A surface studded with arginines and lysines poses a problem of desolvation. Water already serves its charges and exposed backbone groups well, so a binder must replace the hydrogen bonds it displaces while fitting the nonpolar patches in between. The site considered here, on a bacterial RNA pseudouridine synthase, is such a surface, and the binder is a miniprotein of 68 residues.

Target sequence: MKFRPPNQRHRPLSILHHEDSFVVVDKLPDFLSVPGRDADMDDCVVARIRELFPAARGSLAAHRLDMETSGLMVLGLTPDAHCHLSLQFEQRRVHKSYIALVEGIVEADAGHIELAFRVDVHNRPLQILDPIHGKRGITDWEVVERRPTNTRIRFIPHTGRTHQLRVHAAHPEGLGHPIIGDRLYGKPSSQGRMMLHSTTLTFHHPEDETQLKFEIPVPF

Starting binder: MSEEVRALLRKAAFLLGQYDDIDYEAISDAELKRKVLALLEPEAVEILSRLPDSEFAAFIREHADEER

Structure prediction before any mutation:
């Protein structure tokens, strides 16, 4: 089961901040972070940044968001900056938070999820719980607001595994409340998107180590 | 392992993470190394191909599912 991005070439990429060595963007929902494998999956954050910044060199992306996820990303515009940012992610010196709307009412005010998932090789791209062969994901969460039929959750991931927040939200051993609009683990959204947004991003400037923090409004 | 080799392996693991068709439990160390090296520039291939298959593959298996 494979979902393809819609044609988004009419929508500009939002550039929140740029310097010679790095750029911070707000990724559209239903938009790729990096190029897909198919020939017609070239429109993505990386490709848009190369077009907007022709002097950019290297791999650019140090992390990615799922196609369906919107919000903050940082990219290096030089090989040295990309390497510095990549090392920050590996050392868990980058701090992120997300806002999501989940199905139903979450009764607890906050929690901690530590579960191991791996790809289901017979049902790609689904991730399945496997305490033995999976990769451990770690997510803290807290309720921001309870509504009549859904709950606004702040997710604070400490790892970046495939579909981590989506499976931690949906699985009964995790939160037990799927993200609204998640086509793999939840129900379709009336807004036509997955309700997951990368809202804050804290990292260190790749040249001088100054701490930088970005925060953007949630579009839902 | 040197920091240069580690940095190249991190880049390689990130690039491989774009591919969802690898069965990490079934693939051999040698085949995994071959697939990863095919994604890299000749300079990186020269450096990384000298790393033992088992050490290369262990790093890739550990880190390919990161920052997704």
């Amino acid at each position: 089961m494979k979902f393809r991005p819609p044609n988004q070439r009419h929508r500009p990429l939002s550039i929140l901040h740029h310097e010679d060595s790095f750029v911070v963007v707000d990724k559209l929902p239903d938009f790729l972070s990096v190029p897909g494998r198919d020939a017609d999956m070239d429109d993505c954050v990386v490709a848009r940044i190369r077009e907007l910044f022709p002097a950019a060199r290297g791999s650019l992306a140090a992390h990615r968001l799922d196609m369906e996820t919107s919000g903050l990303m940082v990219l290096g515009l030089t090989p040295d900056a990309h390497c510095h940012l990549s090392l920050q992610f590996e050392q868990r010196r980058v701090h992120k938070s997300y806002i999501a709307l989940v199905e139903g009412i979450v009764e607890a005010d906050a929690g901690h999820i530590e579960l191991a998932f791996r790809v289901d090789v017979h049902n790609r791209p689904l991730q399945i719980l496997d305490p033995i062969h999976g990769k451990r994901g770690i997510t803290d969460w807290e309720v921001v607001e309870r509504r009549p039929t859904n709950t606004r959750i702040r997710f604070i991931p400490h790892t970046g595994r495939t579909h981590q927040l989506r499976v931690h939200a949906a699985h009964p051993e995790g939160l037990g409340h799927p993200i609204i609009g998640d086509r793999l683990y939840g129900k379709p959204s009336s807004q036509g998107r997955m309700m997951l947004h990368s809202t804050t991003l804290t990292f260190h400037h790749p040249e001088d180590e100054t701490q930088l923090k970005f925060e953007i409004p949630v579009p839902f | 392992m040197s920091e240069e080799v580690r940095a190249l392996l991190r880049k390689a693991a990130f690039l491989l993470g774009q591919y969802d068709d690898i069965d990490y439990e079934a693939i051999s160390d040698a085949e995994l190394k071959r697939k990863v090296l095919a994604l890299l520039e000749p300079e990186a291939v020269e450096i990384l191909s000298r790393l033992p298959d088992s050490e290369f593959a262990a790093f890739i298996r550990e880190h390919a599912d990161e920052e997704r």

All structures and binding outcomes described here come from computation, and none has been measured.

At the start, the binder's first helix sets Arg6 and Arg10 against target Glu90, and Phe14 against target Val34 and the stretch from Ala61 to Arg64. The following loop reaches target Arg37 and Arg124, while the binder's tail, residues 65 to 68, runs along target Gly160 to Thr162. Each mutant is built on and compared with the reference, meaning the best design so far.

The first mutant carries K11S, replacing a helix lysine that only grazes target Ser59. The result is a large predicted gain, and this becomes the reference. Ser11 hydrogen-bonds to the target's His82 and Ala61 backbone, and binder Glu3 and Ala7 now rest on target Leu87 and Cys83. The short side chain probably lets the helix settle closer, with a hydroxyl to satisfy the polar groups beneath it.

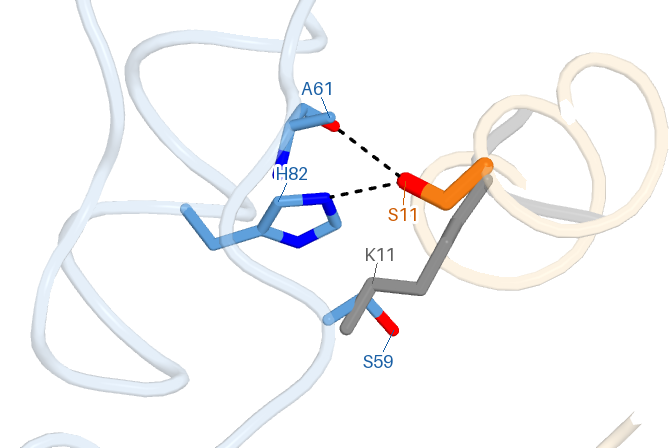
K11S by target Ser59, Ala61 and His82, with the old binder laid onto the new pose (old side chain gray, new orange, target residues blue). Throughout, dashed lines are the polar contacts of just the one model drawn; the text follows the consensus of the predictions, so the two can differ.

R68K alters the binder's last residue, which lightly brushes target Arg64 and Gly160. It is predicted to be neutral and is not kept. Lys68 lies against Gly160 and forms a backbone hydrogen bond with it, while binder Asp20 loses its salt bridge to target Lys2. Exchanging one long cation for another presumably changes little here.

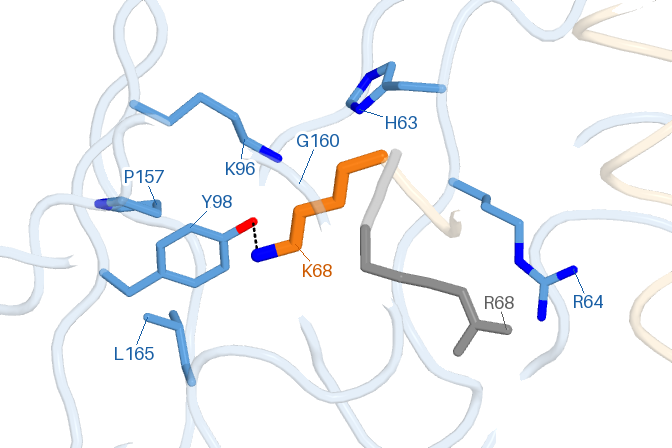
R68K with target His63, Arg64, Lys96 and Gly160.

D20E lengthens that loop aspartate, which in the reference pairs with target Lys2. Predicted binding is about the same, so Asp20 stays. The glutamate preserves the salt bridge and also contacts target Arg124, suggesting that the loop has room for either acid.

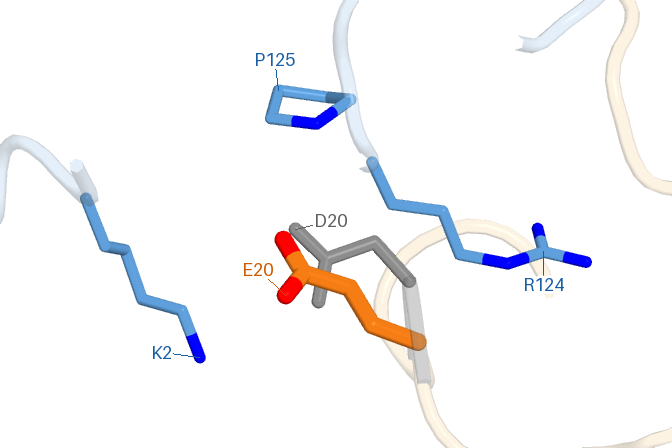
D20E with target Lys2, Arg124 and Pro125.

The next mutant combines R10Q, S11I and Q18I. On the target, Arg10 of the binder engages Ala62, Ser86 and Glu90, while binder Ser11 bonds to Ala61 and His82, and binder Gln18 meets Lys2, Val34 and Gly36. Predicted binding is much weaker. The hydrogen bonds of all three positions vanish, leaving only packing against target Glu90, His82 and Arg37, respectively. Losing those polar anchors is a likely cause, though no edit can be singled out.

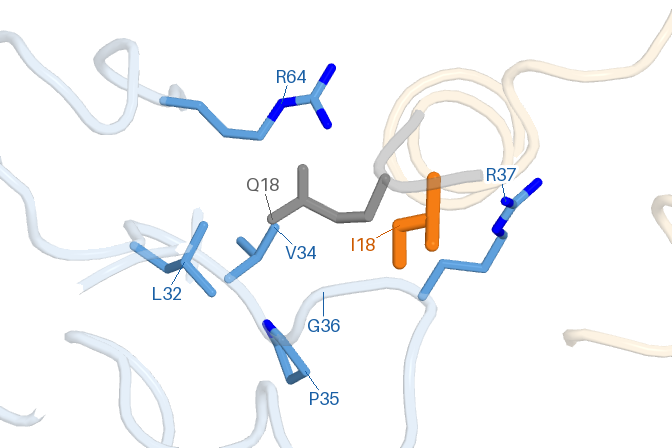
Q18I with target Val34, Pro35, Gly36 and Arg37.

L8H, D20E and E62H change a leucine at the fringe of target Ser59 and His82, the aspartate paired with target Lys2, and a glutamate paired with target Lys135. The set is predicted to be strongly deleterious. His8 remains peripheral, Glu20 keeps its salt bridge, and His62 offers Lys135 a hydrogen bond in place of an ion pair. Since D20E alone is neutral, suspicion falls on the histidines, but the contacts do not explain so large a loss.

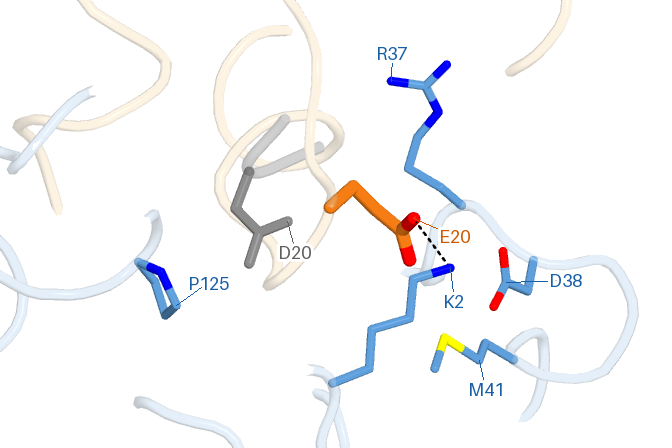
D20E with target Lys2, Arg37 and Pro125.

I22E, D65E and R68D come together. Binder Ile22 makes a backbone hydrogen bond to target Arg124, Asp65 engages target Lys135 and Thr162, and Arg68 sits loosely by target Arg64 and Gly160. The combination is predicted to be beneficial, and all three edits enter the reference. Glu22 and Glu65 retain the backbone bonds, Glu65 trades the Lys135 salt bridge for contact with target Val119, and Asp68 meets target His63, Phe89 and Gly160. A more negative binder plausibly suits this basic surface, although the credit belongs to the set.

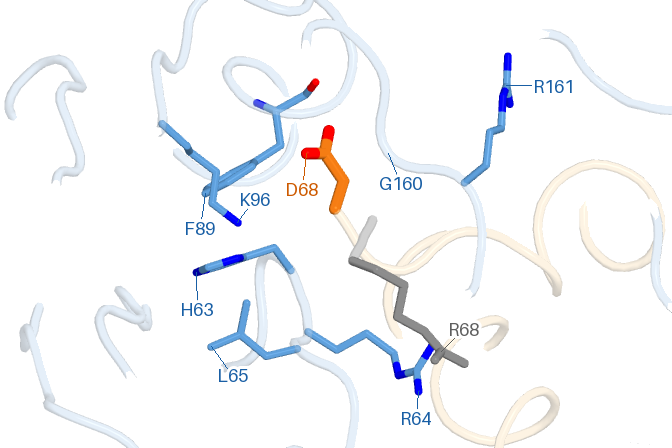
R68D with target His63, Arg64, Phe89, Lys96 and Gly160.

A7Y, F14T and D21Y replace the alanine on target Cys83, the phenylalanine spanning target Val34 and Ala61 to Arg64, and the aspartate paired with target Arg37. A large predicted loss follows. Tyr7 gains contacts with target His82 and Ser86, but Thr14 covers less than the ring does, Tyr21 forms no salt bridge, and binder Arg10 and Ser11 lose their bonds to the backbone of target Ala62 and Ala61. The helix may be unseated, a cost that new contacts need not repay.

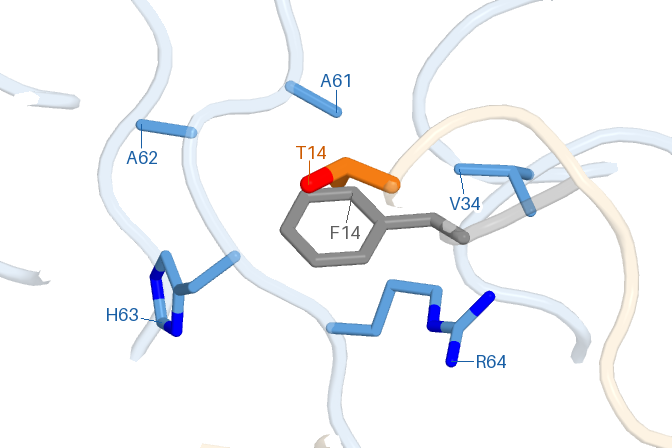
F14T with target Val34 and Ala61 to Arg64.

In the mutant with R6K, E66W and E67H, the outgoing Arg6 pairs with target Glu90, and Glu66 with target Arg161. Binder Glu67 bonds to the backbone of target Gly160 and His163, close to the like charge of target Asp66. Predicted binding is weaker. His67 hydrogen-bonds to that aspartate, but Lys6 scarcely reaches Glu90 and Trp66 merely leans on Arg161. The lost salt bridges may outweigh any relief from repulsion.

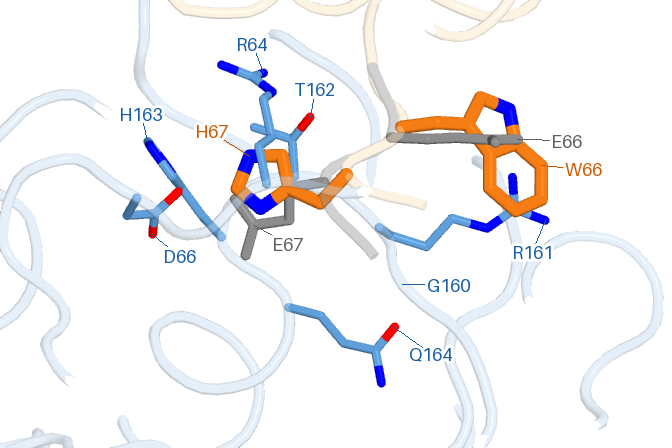
E67H and E66W with target Arg64, Asp66, Arg161 and Thr162.

E65D alone shortens the tail glutamate that touches target Val119 and bonds through its backbone to target Thr162. The edit is predicted to be tolerated, without benefit, and the reference stands. Asp65 keeps the Thr162 bonds and swaps Val119 for a salt bridge with target Lys135, apparently an even trade.

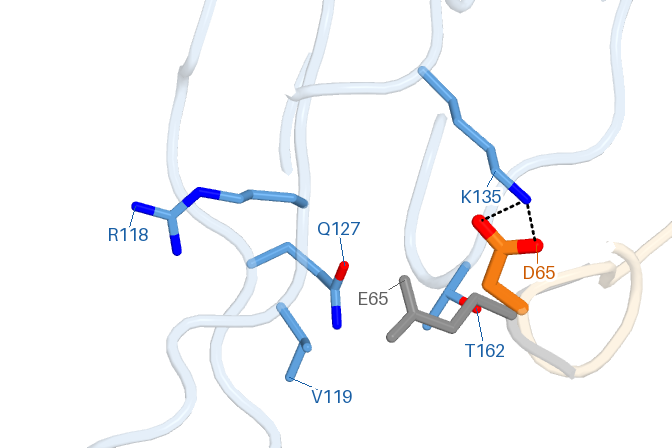
E65D with target Val119, Lys135 and Thr162.

L8S, F14V and D68K affect the leucine near target Ser59 and His82, the ring lying across target Val34 and Ala61 to Arg64, and the terminal aspartate by target His63, Phe89 and Gly160. They are predicted to be severely damaging. The mutant cannot be placed reliably on the target, so there are no new contacts to interpret. Reduced packing at position 14 and a positive charge beside basic target residues are both possible causes.

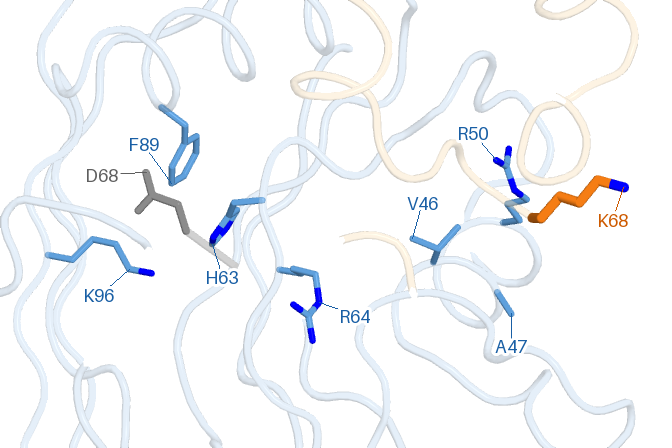
D68K, with the mutant laid onto the reference's pose, near target His63, Arg64, Phe89 and Lys96.

S11M, E65F and E66L put hydrophobic groups in place of the serine bonded to target Ala61 and His82, the glutamate on target Val119, and the glutamate paired with target Arg161. The predicted loss is large. Phe65 preserves the contacts of its position, but Met11 only rests on target Ser59, and Leu66 hardly engages anything. Neither side chain can hydrogen-bond, which probably matters opposite such polar partners.

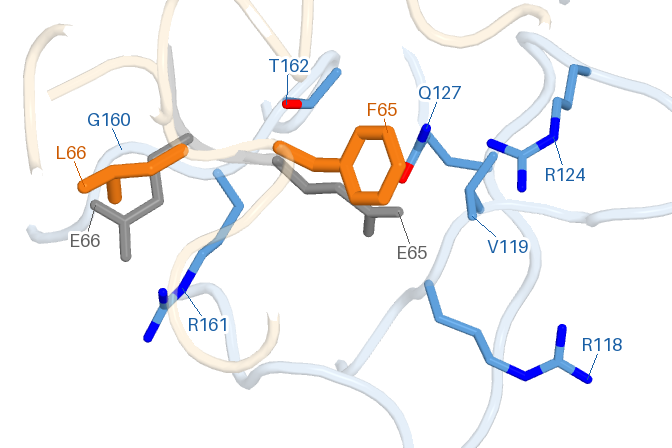
E65F and E66L with target Val119, Gly160, Arg161 and Thr162.

Another mutant carries E3D, E65D and D68Q, at residues that touch, in turn, target Leu87, target Val119 and Thr162, and target His63, Phe89 and Gly160. Predicted binding is essentially unchanged, and the edits are set aside. Asp3 still meets Leu87, Asp65 pairs with target Lys135, and the Gln68 backbone adds bonds to target Arg64, Lys96 and Tyr98. An acidic side chain thus seems dispensable at position 68.

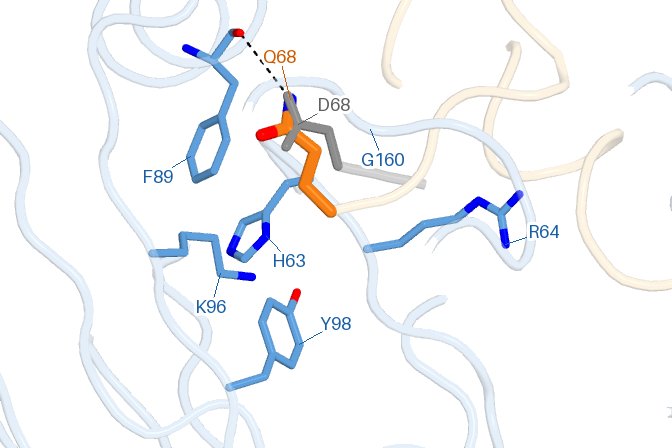
D68Q with target His63, Arg64, Phe89, Lys96 and Tyr98.

E3D by itself trims the glutamate lying against target Leu87. It is predicted to be neutral, and Glu3 remains. Aspartate makes the same contact, so side-chain length appears to matter little at this end of the helix.

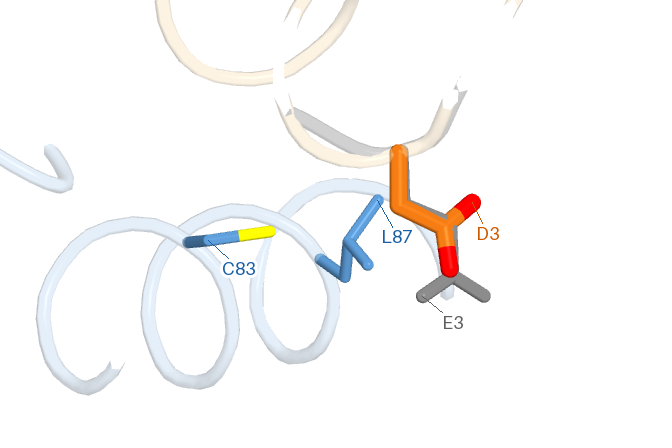
E3D with target Cys83 and Leu87.

E62N, E67S and D68I replace three binder acids: one paired with target Lys135, one bonded to target Gly160 and His163, and one against target Phe89 and Gly160. The trio is predicted to be tolerated, with no gain to carry forward. Asn62 hydrogen-bonds to Lys135, Ser67 keeps the backbone bond to Gly160, and the Ile68 backbone bonds to target His63 and Arg64. The end of the tail seems to hold largely through its main chain.

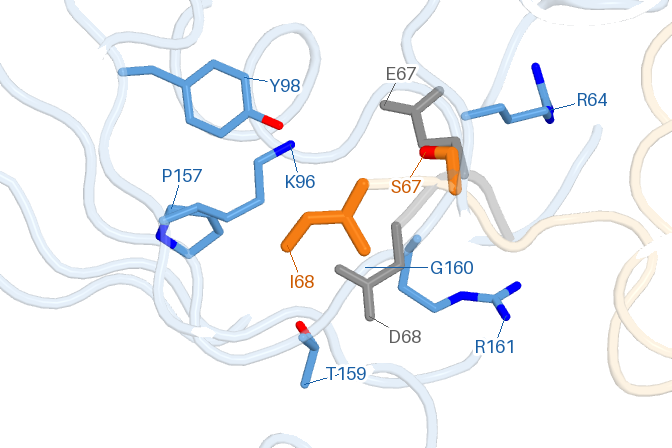
D68I and E67S with target Arg64, Lys96, Pro157 and Gly160.

R10Y, F14I and E66D change the arginine at target Ala62, Ser86 and Glu90, the phenylalanine over target Val34 and Ala61 to Arg64, and the partner of target Arg161. The predicted effect is neutral, leaving the reference in place. Tyr10 lies along target Ser86, Phe89 and Glu90, Ile14 covers target His63 and Arg64, and the binder's new Asp66 keeps the salt bridge. Aromatic packing may make up for the arginine's hydrogen bonds, while the other two positions retain their chemical character.

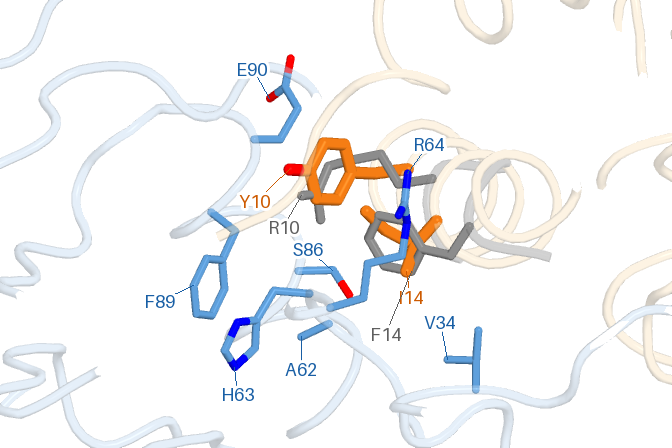
F14I and R10Y with target His63, Arg64, Ser86, Phe89 and Glu90.

R10Y also appears with E66W and E67Y, replacing the same arginine, the glutamate paired with target Arg161, and the glutamate bonded to target Gly160 and His163. Predicted binding is far weaker. Tyr10 packs as before, but Trp66 makes only glancing contact and Tyr67 keeps just the backbone bond to Gly160. Binder Phe14 also slips off target Val34. Because R10Y is tolerated in the previous mutant, the bulky, uncharged tail residues are the likelier cause.

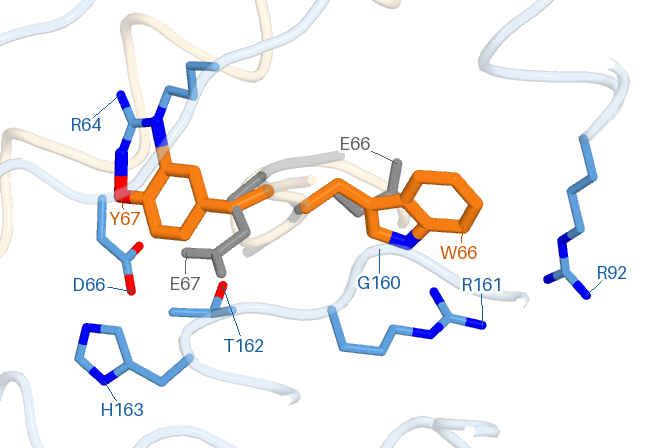
E67Y and E66W with target Arg64, Gly160, Arg161 and His163.

E22I restores isoleucine at a loop position whose backbone bonds to target Arg124. Predicted binding holds steady, and the reference keeps Glu22. Isoleucine makes the same bond, as might be expected of a contact that does not use the side chain.

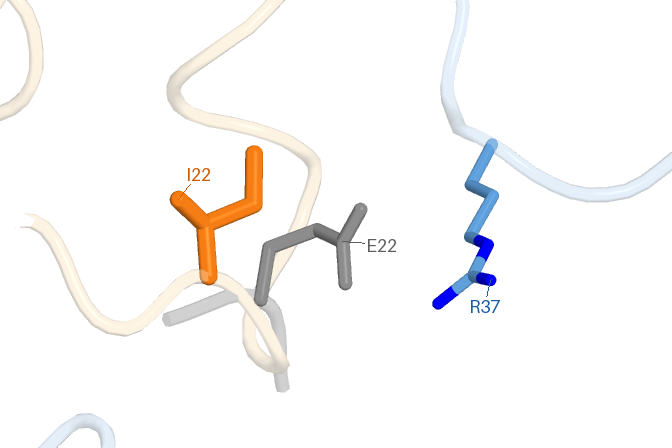
E22I with target Arg37.

L15I, E22I and E65D alter a helix leucine on target Val34 and Pro35, the loop glutamate at target Arg124, and the tail glutamate at target Val119 and Thr162. The combination is predicted to be advantageous and becomes the reference. Ile15 touches only Val34, Ile22 eases away from Arg124, and Asp65 retains both partners. Elsewhere, binder Asp68 gains a salt bridge to target Lys96, and Glu67 a backbone bond to target Arg64. E22I and E65D are each neutral alone, which points to L15I or a joint effect, though the edited residues' own contacts do not explain the gain.

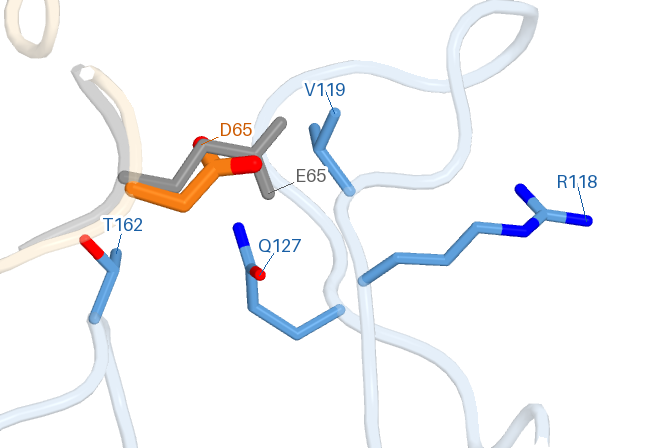
E65D with target Arg118, Val119, Gln127 and Thr162.

This last reference is the best design of the series, with a confidently modelled interface and much stronger predicted binding than the start. Its net edits are K11S, L15I and R68D.

Final binder: MSEEVRALLRSAAFILGQYDDIDYEAISDAELKRKVLALLEPEAVEILSRLPDSEFAAFIREHADEED

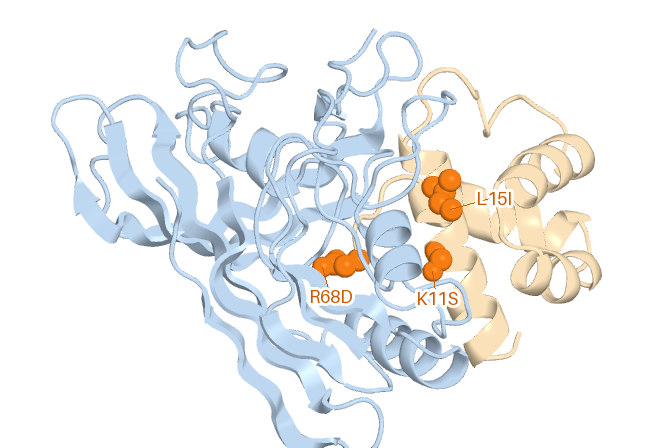
The final complex, with the target pale blue, the binder pale orange, and side chains that differ from the start as orange spheres.

The predictions favor a closely seated first helix and an acidic tail. On the helix, the clearest preference is for a small hydrogen-bonding residue at binder position 11, facing target Ala61 and His82. Position 14 appears to want a sizeable hydrophobe against target His63 and Arg64: phenylalanine serves, and isoleucine is tolerated in one combination. Around these, the favored design sets Arg6 and Arg10 by target Glu90, Ala7 on target Cys83 and Ile15 on target Val34, with tyrosine a possible alternative at position 10.

Beyond the helix, the predictions favor binder acids at 21, 62 and 66, opposite target Arg37, Lys135 and Arg161, although asparagine can be accommodated at 62. Position 65 accepts either acid, and 67 and 68 allow some variety while the tail backbone stays bonded to target Gly160 and Thr162. The changes to avoid, judged mostly from combined edits, are a long or bulky residue at 11, a residue as small as valine or threonine at 14, and a hydrophobic replacement for the acid at 66.